Mutating a helical minibinder against a TetR family regulator domain

A protein surface that mixes charged and hydrophobic groups poses a double problem: a binder must cover the nonpolar patches without stranding the charges beside them. The site studied here, on a TetR family transcriptional regulator C-terminal domain-containing protein from Streptosporangiales, was a largely helical surface on which leucines lay among arginines and glutamates. All structures and outcomes below were computed predictions, not experimental measurements.

Target sequence: MPVAEVAELAARLVHAELREDRRRTLARYELALEATRRPELRALYDARGRHFRRTAVALLAAAGSNDPERHGDRLVAFAEGLMFYALAGAGAEPGLDDLRTAVRDFLNGVLR

Starting 81-residue binder: MTEKEIVEKEAKKLLKKVKANIGKIKTLKQAKKAIVEIAEDHLDIIDLGVDDDLLEENLKYARKLFKLGDKLKAEEKRRKQ

Structure prediction before any mutation:
């Protein structure tokens, strides 16, 4: 699958997450923070809170990554950073074109 | 019944149980069990995009249980001193 098509899919997923419900994303962050200090939650969070990883790994494999597990994990971290910066940090909410560019830049960097 | 409807029904049932029983939680073990149960429903609510009012009420009680767990943990630690 071409890098541009992979970037489109990933950008649309992030964009939908930002637009669908800011409240839900902030609620997910609150649980994630609680799990860092509560061993009873860490196992639950590890098993369920990484659902993006499977999609990201599949996208990187489709893009021809030589290490889709590692690159997919980095894509999740990158996407979470974009979302957190927009929702809780100093960043403006990115538009879909901004997200396409950001993810394409990321993919070009890891697929070298 | 859809997966979303099942999650909504189970989350409302759990919230009813938590509301009735939170004042009866006396041990850290009891609090931890309640915390895990409400957190699991919370993730299901988020993942399936269930009703926003249910999300907020679930979060309200999760916060209450987090505080109760912290209190009971501190109390248990003091008894061992």
């Amino acid at each position: 699958m071409p890098v541009a098509e992979v970037a489109e899919l990933a950008a649309r997923l992030v964009h939908a997450e930002l637009r669908e419900d800011r409240r839900r994303t902030l609620a997910r962050y609150e649980l994630a923070l609680e799990a860092t200090r509560r061993p009873e939650l860490r196992a639950l969070y590890d098993a369920r809170g990484r659902h993006f990883r499977r999609t990201a790994v599949a996208l990187l494999a489709a893009a021809g990554s030589n290490d889709p597990e590692r690159h997919g994990d980095r894509l999740v971290a990158f996407a979470e950073g974009l979302m957190f910066y927009a929702l809780a940090g100093a960043g403006a909410e990115p538009g879909l074109d901004d997200l396409r560019t950001a993810v394409r830049d990321f993919l070009n960097g890891v697929l070298r | 019944m859809t997966e979303k409807e099942i999650v909504e029904k189970e989350a409302k049932k759990l919230l009813k149980k938590v509301k009735a029983n939170i004042g009866k939680i006396k041990t850290l073990k009891q609090a931890k069990k309640a915390i895990v149960e409400i957190a699991e429903d919370h993730l299901d609510i988020i993942d399936l995009g269930v009703d926003d009012d249910l999300l907020e009420e679930n979060l309200k009680y999760a916060r209450k249980l987090f505080k109760l767990g912290d209190k009971l943990k501190a109390e248990e630690k003091r008894r061992k001193q």

Each mutant was built on the running best, initially the starting design, and compared with it. Mutated residues belong to the binder, and their partners to the target.

(1) The first mutant combined H42F, L43Q and L55K. H42 and L43 on helix 2 had touched target L31, L43 also reaching L44 and R48, while L55 on helix 3 lay against target R23, R24 and A27. Predicted affinity decreased sharply, and no reliable pose emerged. Glutamine among leucines and lysine beside arginines were both plausible liabilities.

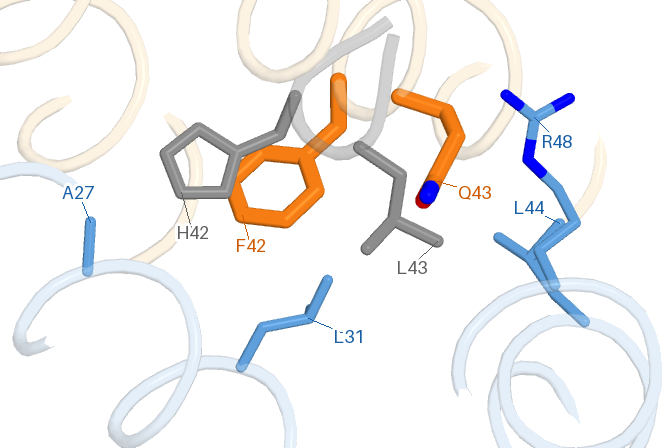
L43Q and H42F overlaid on the earlier pose near target L31 and L44, with old side chains gray, new ones orange and target residues blue. Each close-up shows one of several predicted models, with close polar atoms joined by dashes; the description keeps to bonds found in a majority of the models.

(2) L43I and I46D altered helix 2, where I46 had contacted target A27 and R28; D70E lengthened a helix 3 acid paired with target R37 and R38. Predicted binding was essentially unchanged, so the starting design stayed. I43 traded target L31 for Y45, D46 formed salt bridges with target R24 and R48, and E70 kept only R38. Losses, including binder D44's salt bridge, may have offset the gains.

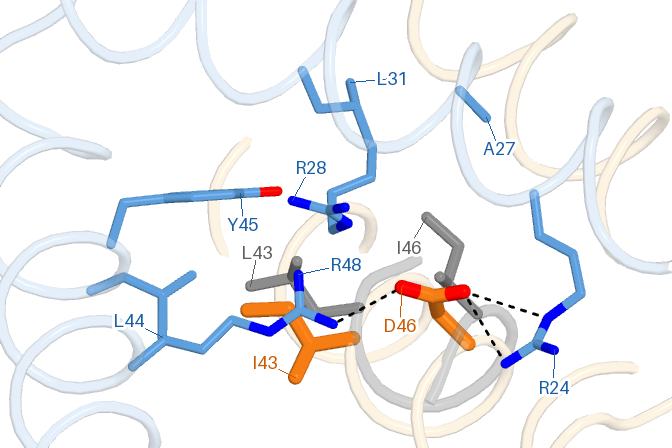
L43I and I46D near target R24, Y45 and R48.

(3) D44N and R63Q neutralized residues paired with target R48 and E30, respectively, and L55M replaced the leucine beside target R24. The mutant came out behind in the prediction. M55 kept its neighbors, but both salt bridges became hydrogen bonds, and the lost charge attraction may have mattered.

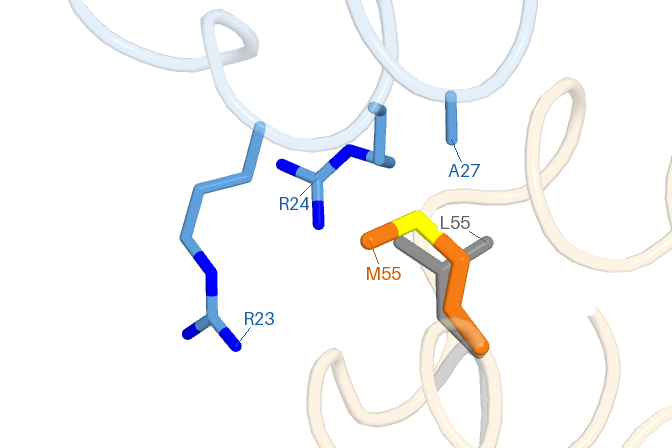
L55M beside target R23, R24 and A27.

(4) A39L enlarged a helix 2 alanine that only grazed target L31, L41 and L44. It came with L43F, in the same patch, and E56K, at a helix 3 acid paired with target R23. Together they were predicted to weaken binding greatly. L39 met target L31 and L41, and F43 reached Y45, but K56 placed a positive charge beside R23. Repulsion or crowding could have been responsible.

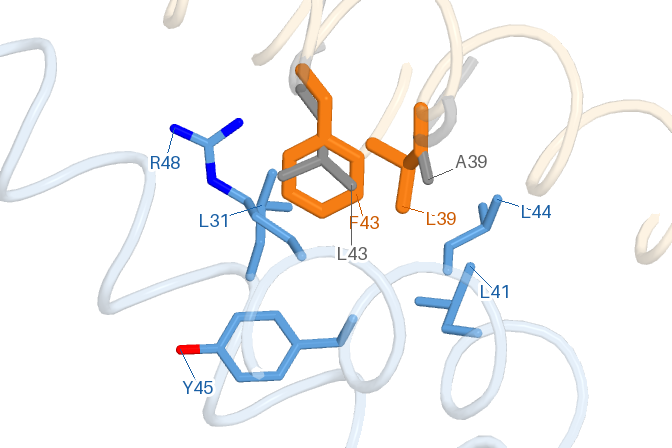
L43F and A39L among target L31, L41, L44, Y45 and R48.

(5) D44W and R63N replaced the charged partners of target R48 and E30. Predicted binding was weaker. W44 found no lasting contact and N63 offered E30 only a hydrogen bond, again suggesting that at least one of these ion pairs was useful.

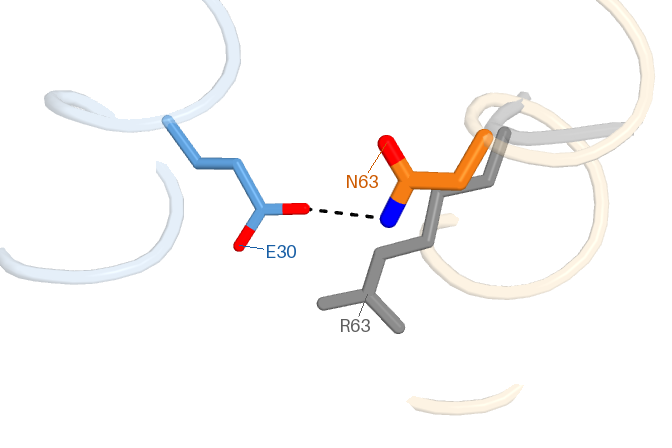
R63N beside target E30.

(6) E40I changed a helix 2 residue resting on target L44, alongside R63Y and D70E at the partners of target E30 and of R37 and R38. Predicted affinity fell steeply. Without a dependable pose the cause was unclear, although tyrosine could not have supplied arginine's charge.

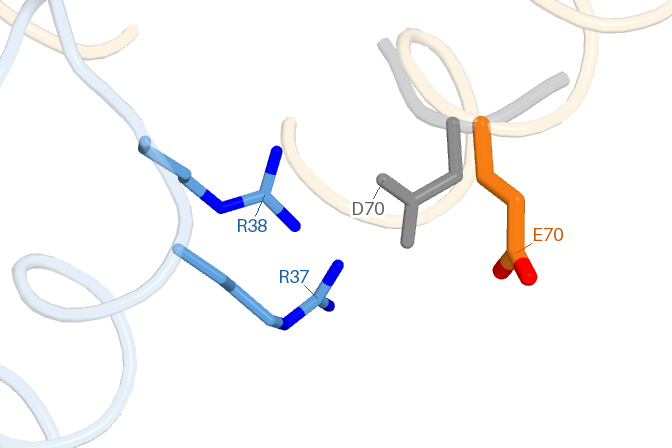
D70E overlaid on the earlier pose near target R37 and R38.

(7) V36D, D44T and F66L were tried together. V36 on helix 2 had contacted target E40, D44 had paired with target R48, and F66 on helix 3 had lain against target E34, R38 and L41. The prediction put this mutant far behind and could not place it reliably. An acid facing target E40 and the loss of a broad ring were possible causes.

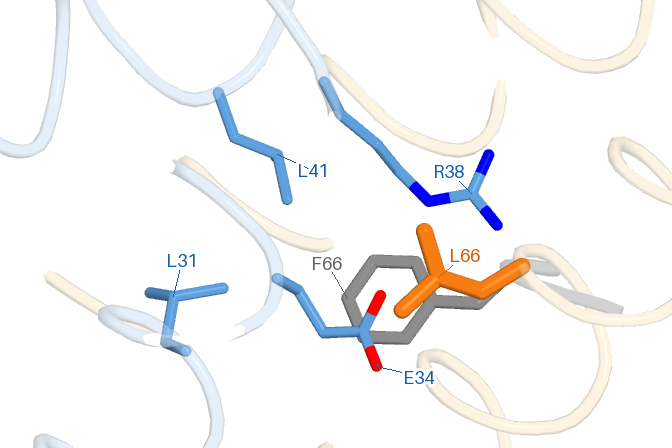
F66L near target L31, E34, R38 and L41.

(8) L43F and D44T revisited the residues contacting target R48, while I45M changed a helix 2 residue with no persistent target contact. Predicted affinity increased, and this mutant became the running best. F43 lay against target L44 and R48, whereas T44 and M45 made no steady contact. Binder D53 gained a salt bridge to target R23 and L59 reached A27, though I46 left A27 and R28. The ring may have suited R48's flat guanidinium group, but no mutation was isolated. D44's salt bridge was evidently dispensable here.

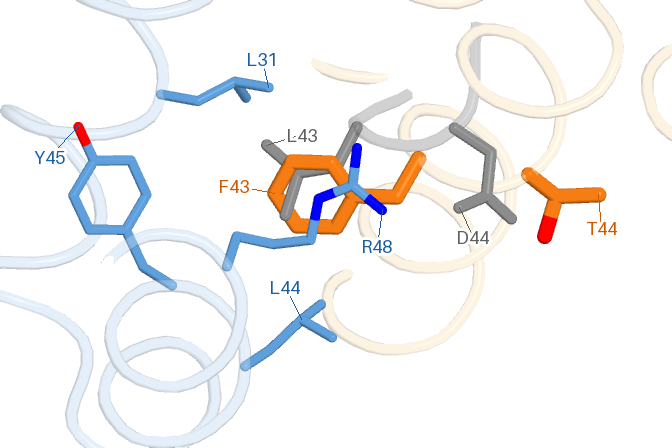
L43F and D44T near target L44, Y45 and R48.

(9) V36A trimmed the valine against target E40, and D70E extended the acid facing target R37 and R38. The pair was predicted to diminish binding markedly. E70 kept both salt bridges, while A36 only brushed target E40 and L41. Since D70E had been tolerated in mutant 2, lost valine packing seemed the likelier cause.

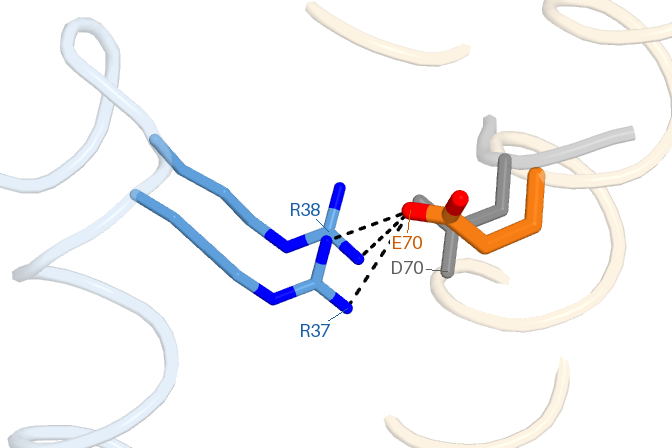
D70E beside target R37 and R38.

(10) I35V shortened a helix 2 residue touching target L41, and F66L replaced the ring now spanning target L31, E34, R38 and L41. Predicted affinity decreased. V35 retained its contact, but L66 reached neither leucine, probably leaving that hydrophobic patch less well covered.

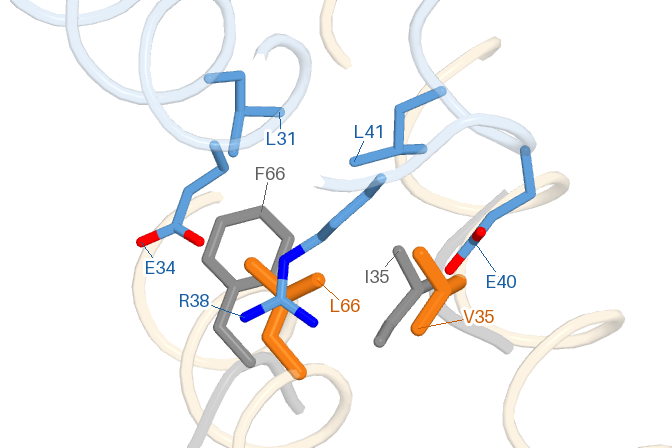
F66L and I35V near target L31, E34, R38 and L41.

(11) A39L enlarged the alanine skimming target L41 and L44, and R63K exchanged the base paired with target E30. Predicted binding was much weaker. K63 preserved the salt bridge, and L39 contacted target L31 and L41 while binder F66 lost L41. As in mutant 4, leucine may have crowded the interface, though a cost from lysine could not be excluded.

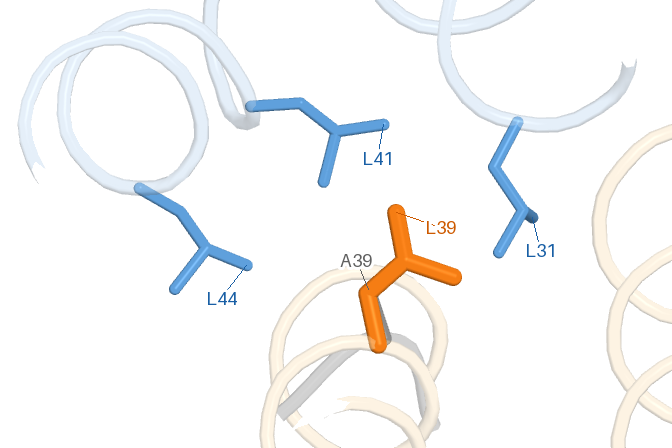
A39L among target L31, L41 and L44.

(12) H42F replaced the histidine against target L31, and Y61E changed a helix 3 residue lacking steady target contact. This mutant came out ahead in the prediction and became the running best. F42 covered target A27, R28 and L31; binder I46 gained target R24, and F66 lost L41. E61 stayed clear of the target, so broader nonpolar packing by F42 was the simplest explanation, although Y61E could have acted indirectly. Mutant 1's decline therefore probably reflected its other mutations.

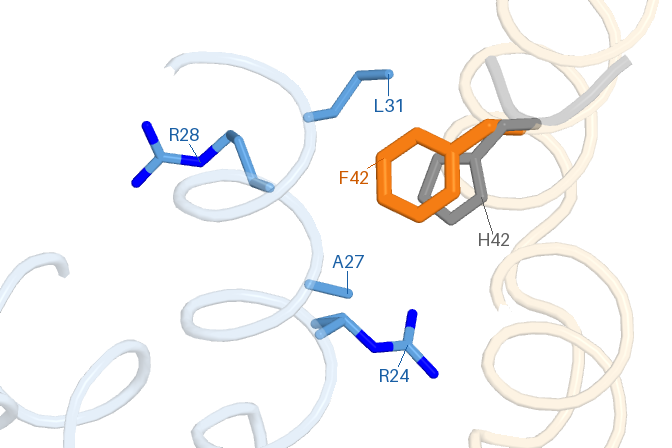
H42F near target R24, A27, R28 and L31.

(13) D52P, L59K and F66L all fell on helix 3. D52 had paired with target R24, L59 had touched target A27 and E30, and F66 had covered target L31, E34 and R38. The combination was predicted to weaken binding severely, and no trustworthy pose was found. Losing an ion pair and nonpolar packing together may have been too costly.

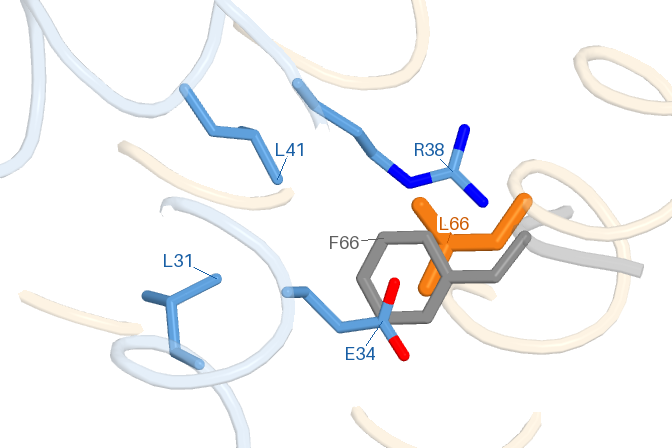
F66L with target L31, E34, R38 and L41.

(14) D47W, D52W and D70E changed acids paired with target R48, R24 and R38, respectively. Predicted affinity went down. W47 reached target H51 and F52, W52 lay against target R23, R24 and A27, and E70 kept its partner. Both tryptophans forfeited salt bridges, however, and binder D53 and E56 lost theirs to R23. Added bulk apparently could not replace charge pairing.

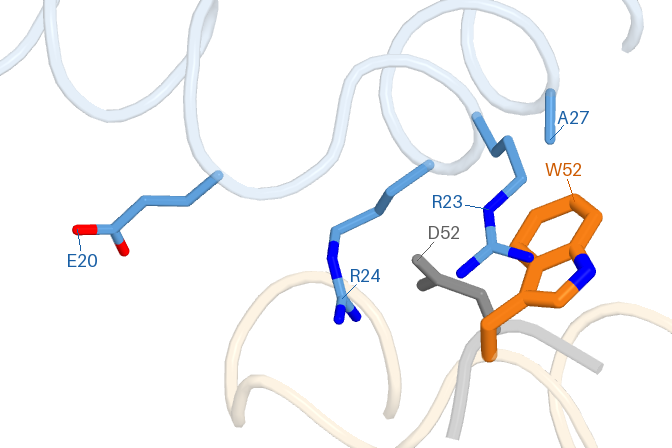
D52W near target E20, R23, R24 and A27.

(15) A39V enlarged the alanine near target L41 and L44, while F43A removed the ring against target L44, Y45 and R48. This was predicted to diminish binding. V39 contacted both leucines, but A43 kept only R48, and binder D47 lost its salt bridge there. The missing ring, crowding by valine, or both could have explained the decline.

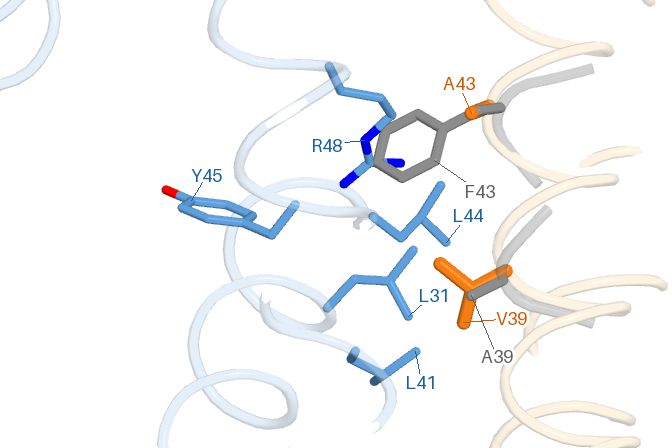
A39V and F43A near target L41, L44, Y45 and R48.

(16) E40I, E56K and F66M altered the residues facing target L44, target R23 and the target L31, E34 and R38 cluster, respectively. Predicted binding was far weaker. I40 still touched L44, but M66 lost L31 and K56 again faced R23 with like charge, a likely penalty shared with mutant 4.

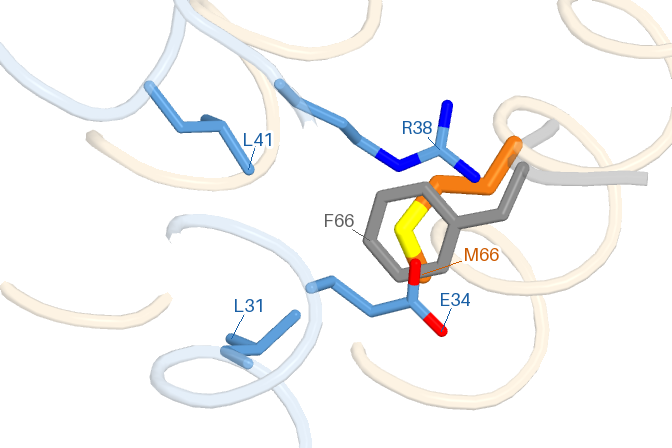
F66M near target L31, E34, R38 and L41.

The best design overall was mutant 12, carrying H42F, L43F, D44T, I45M and Y61E. Its predicted binding was much stronger than that of the starting design, and its interface was modelled with confidence.

Final sequence: MTEKEIVEKEAKKLLKKVKANIGKIKTLKQAKKAIVEIAEDFFTMIDLGVDDDLLEENLKEARKLFKLGDKLKAEEKRRKQ

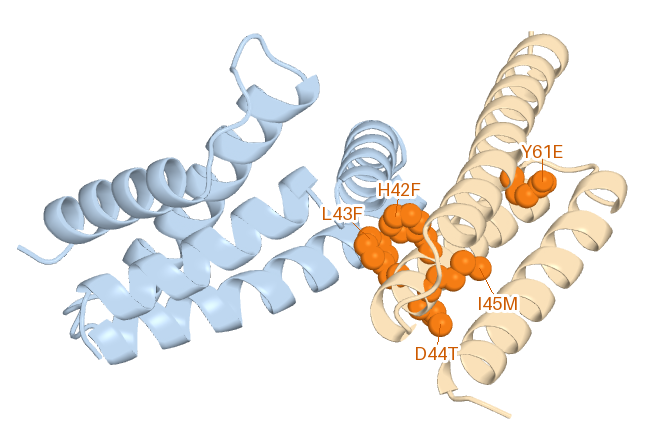
The final complex, with the target pale blue, the binder pale orange and side chains differing from the start as orange spheres.

Because mutations always came in groups, preferences at single positions remained inferences. The predictions favored a nonpolar center: binder F42 over target A27, R28 and L31, F43 against target L44, Y45 and R48, and F66 across target L31, E34 and R38. Aliphatic binder residues I35, V36, L55 and L59 supported these rings, with a small alanine at 39.

Around that center, the predictions favored complementary charges: binder D52, D53 and E56 toward target R23 and R24, D47 toward target R48, an acid at 70 toward target R38, and R63 toward target E30. They argued against positive charge near target R23 and R24, extra bulk at binder position 39, a smaller or acidic residue at 36, and giving up the ring at 66 or the arginine at 63.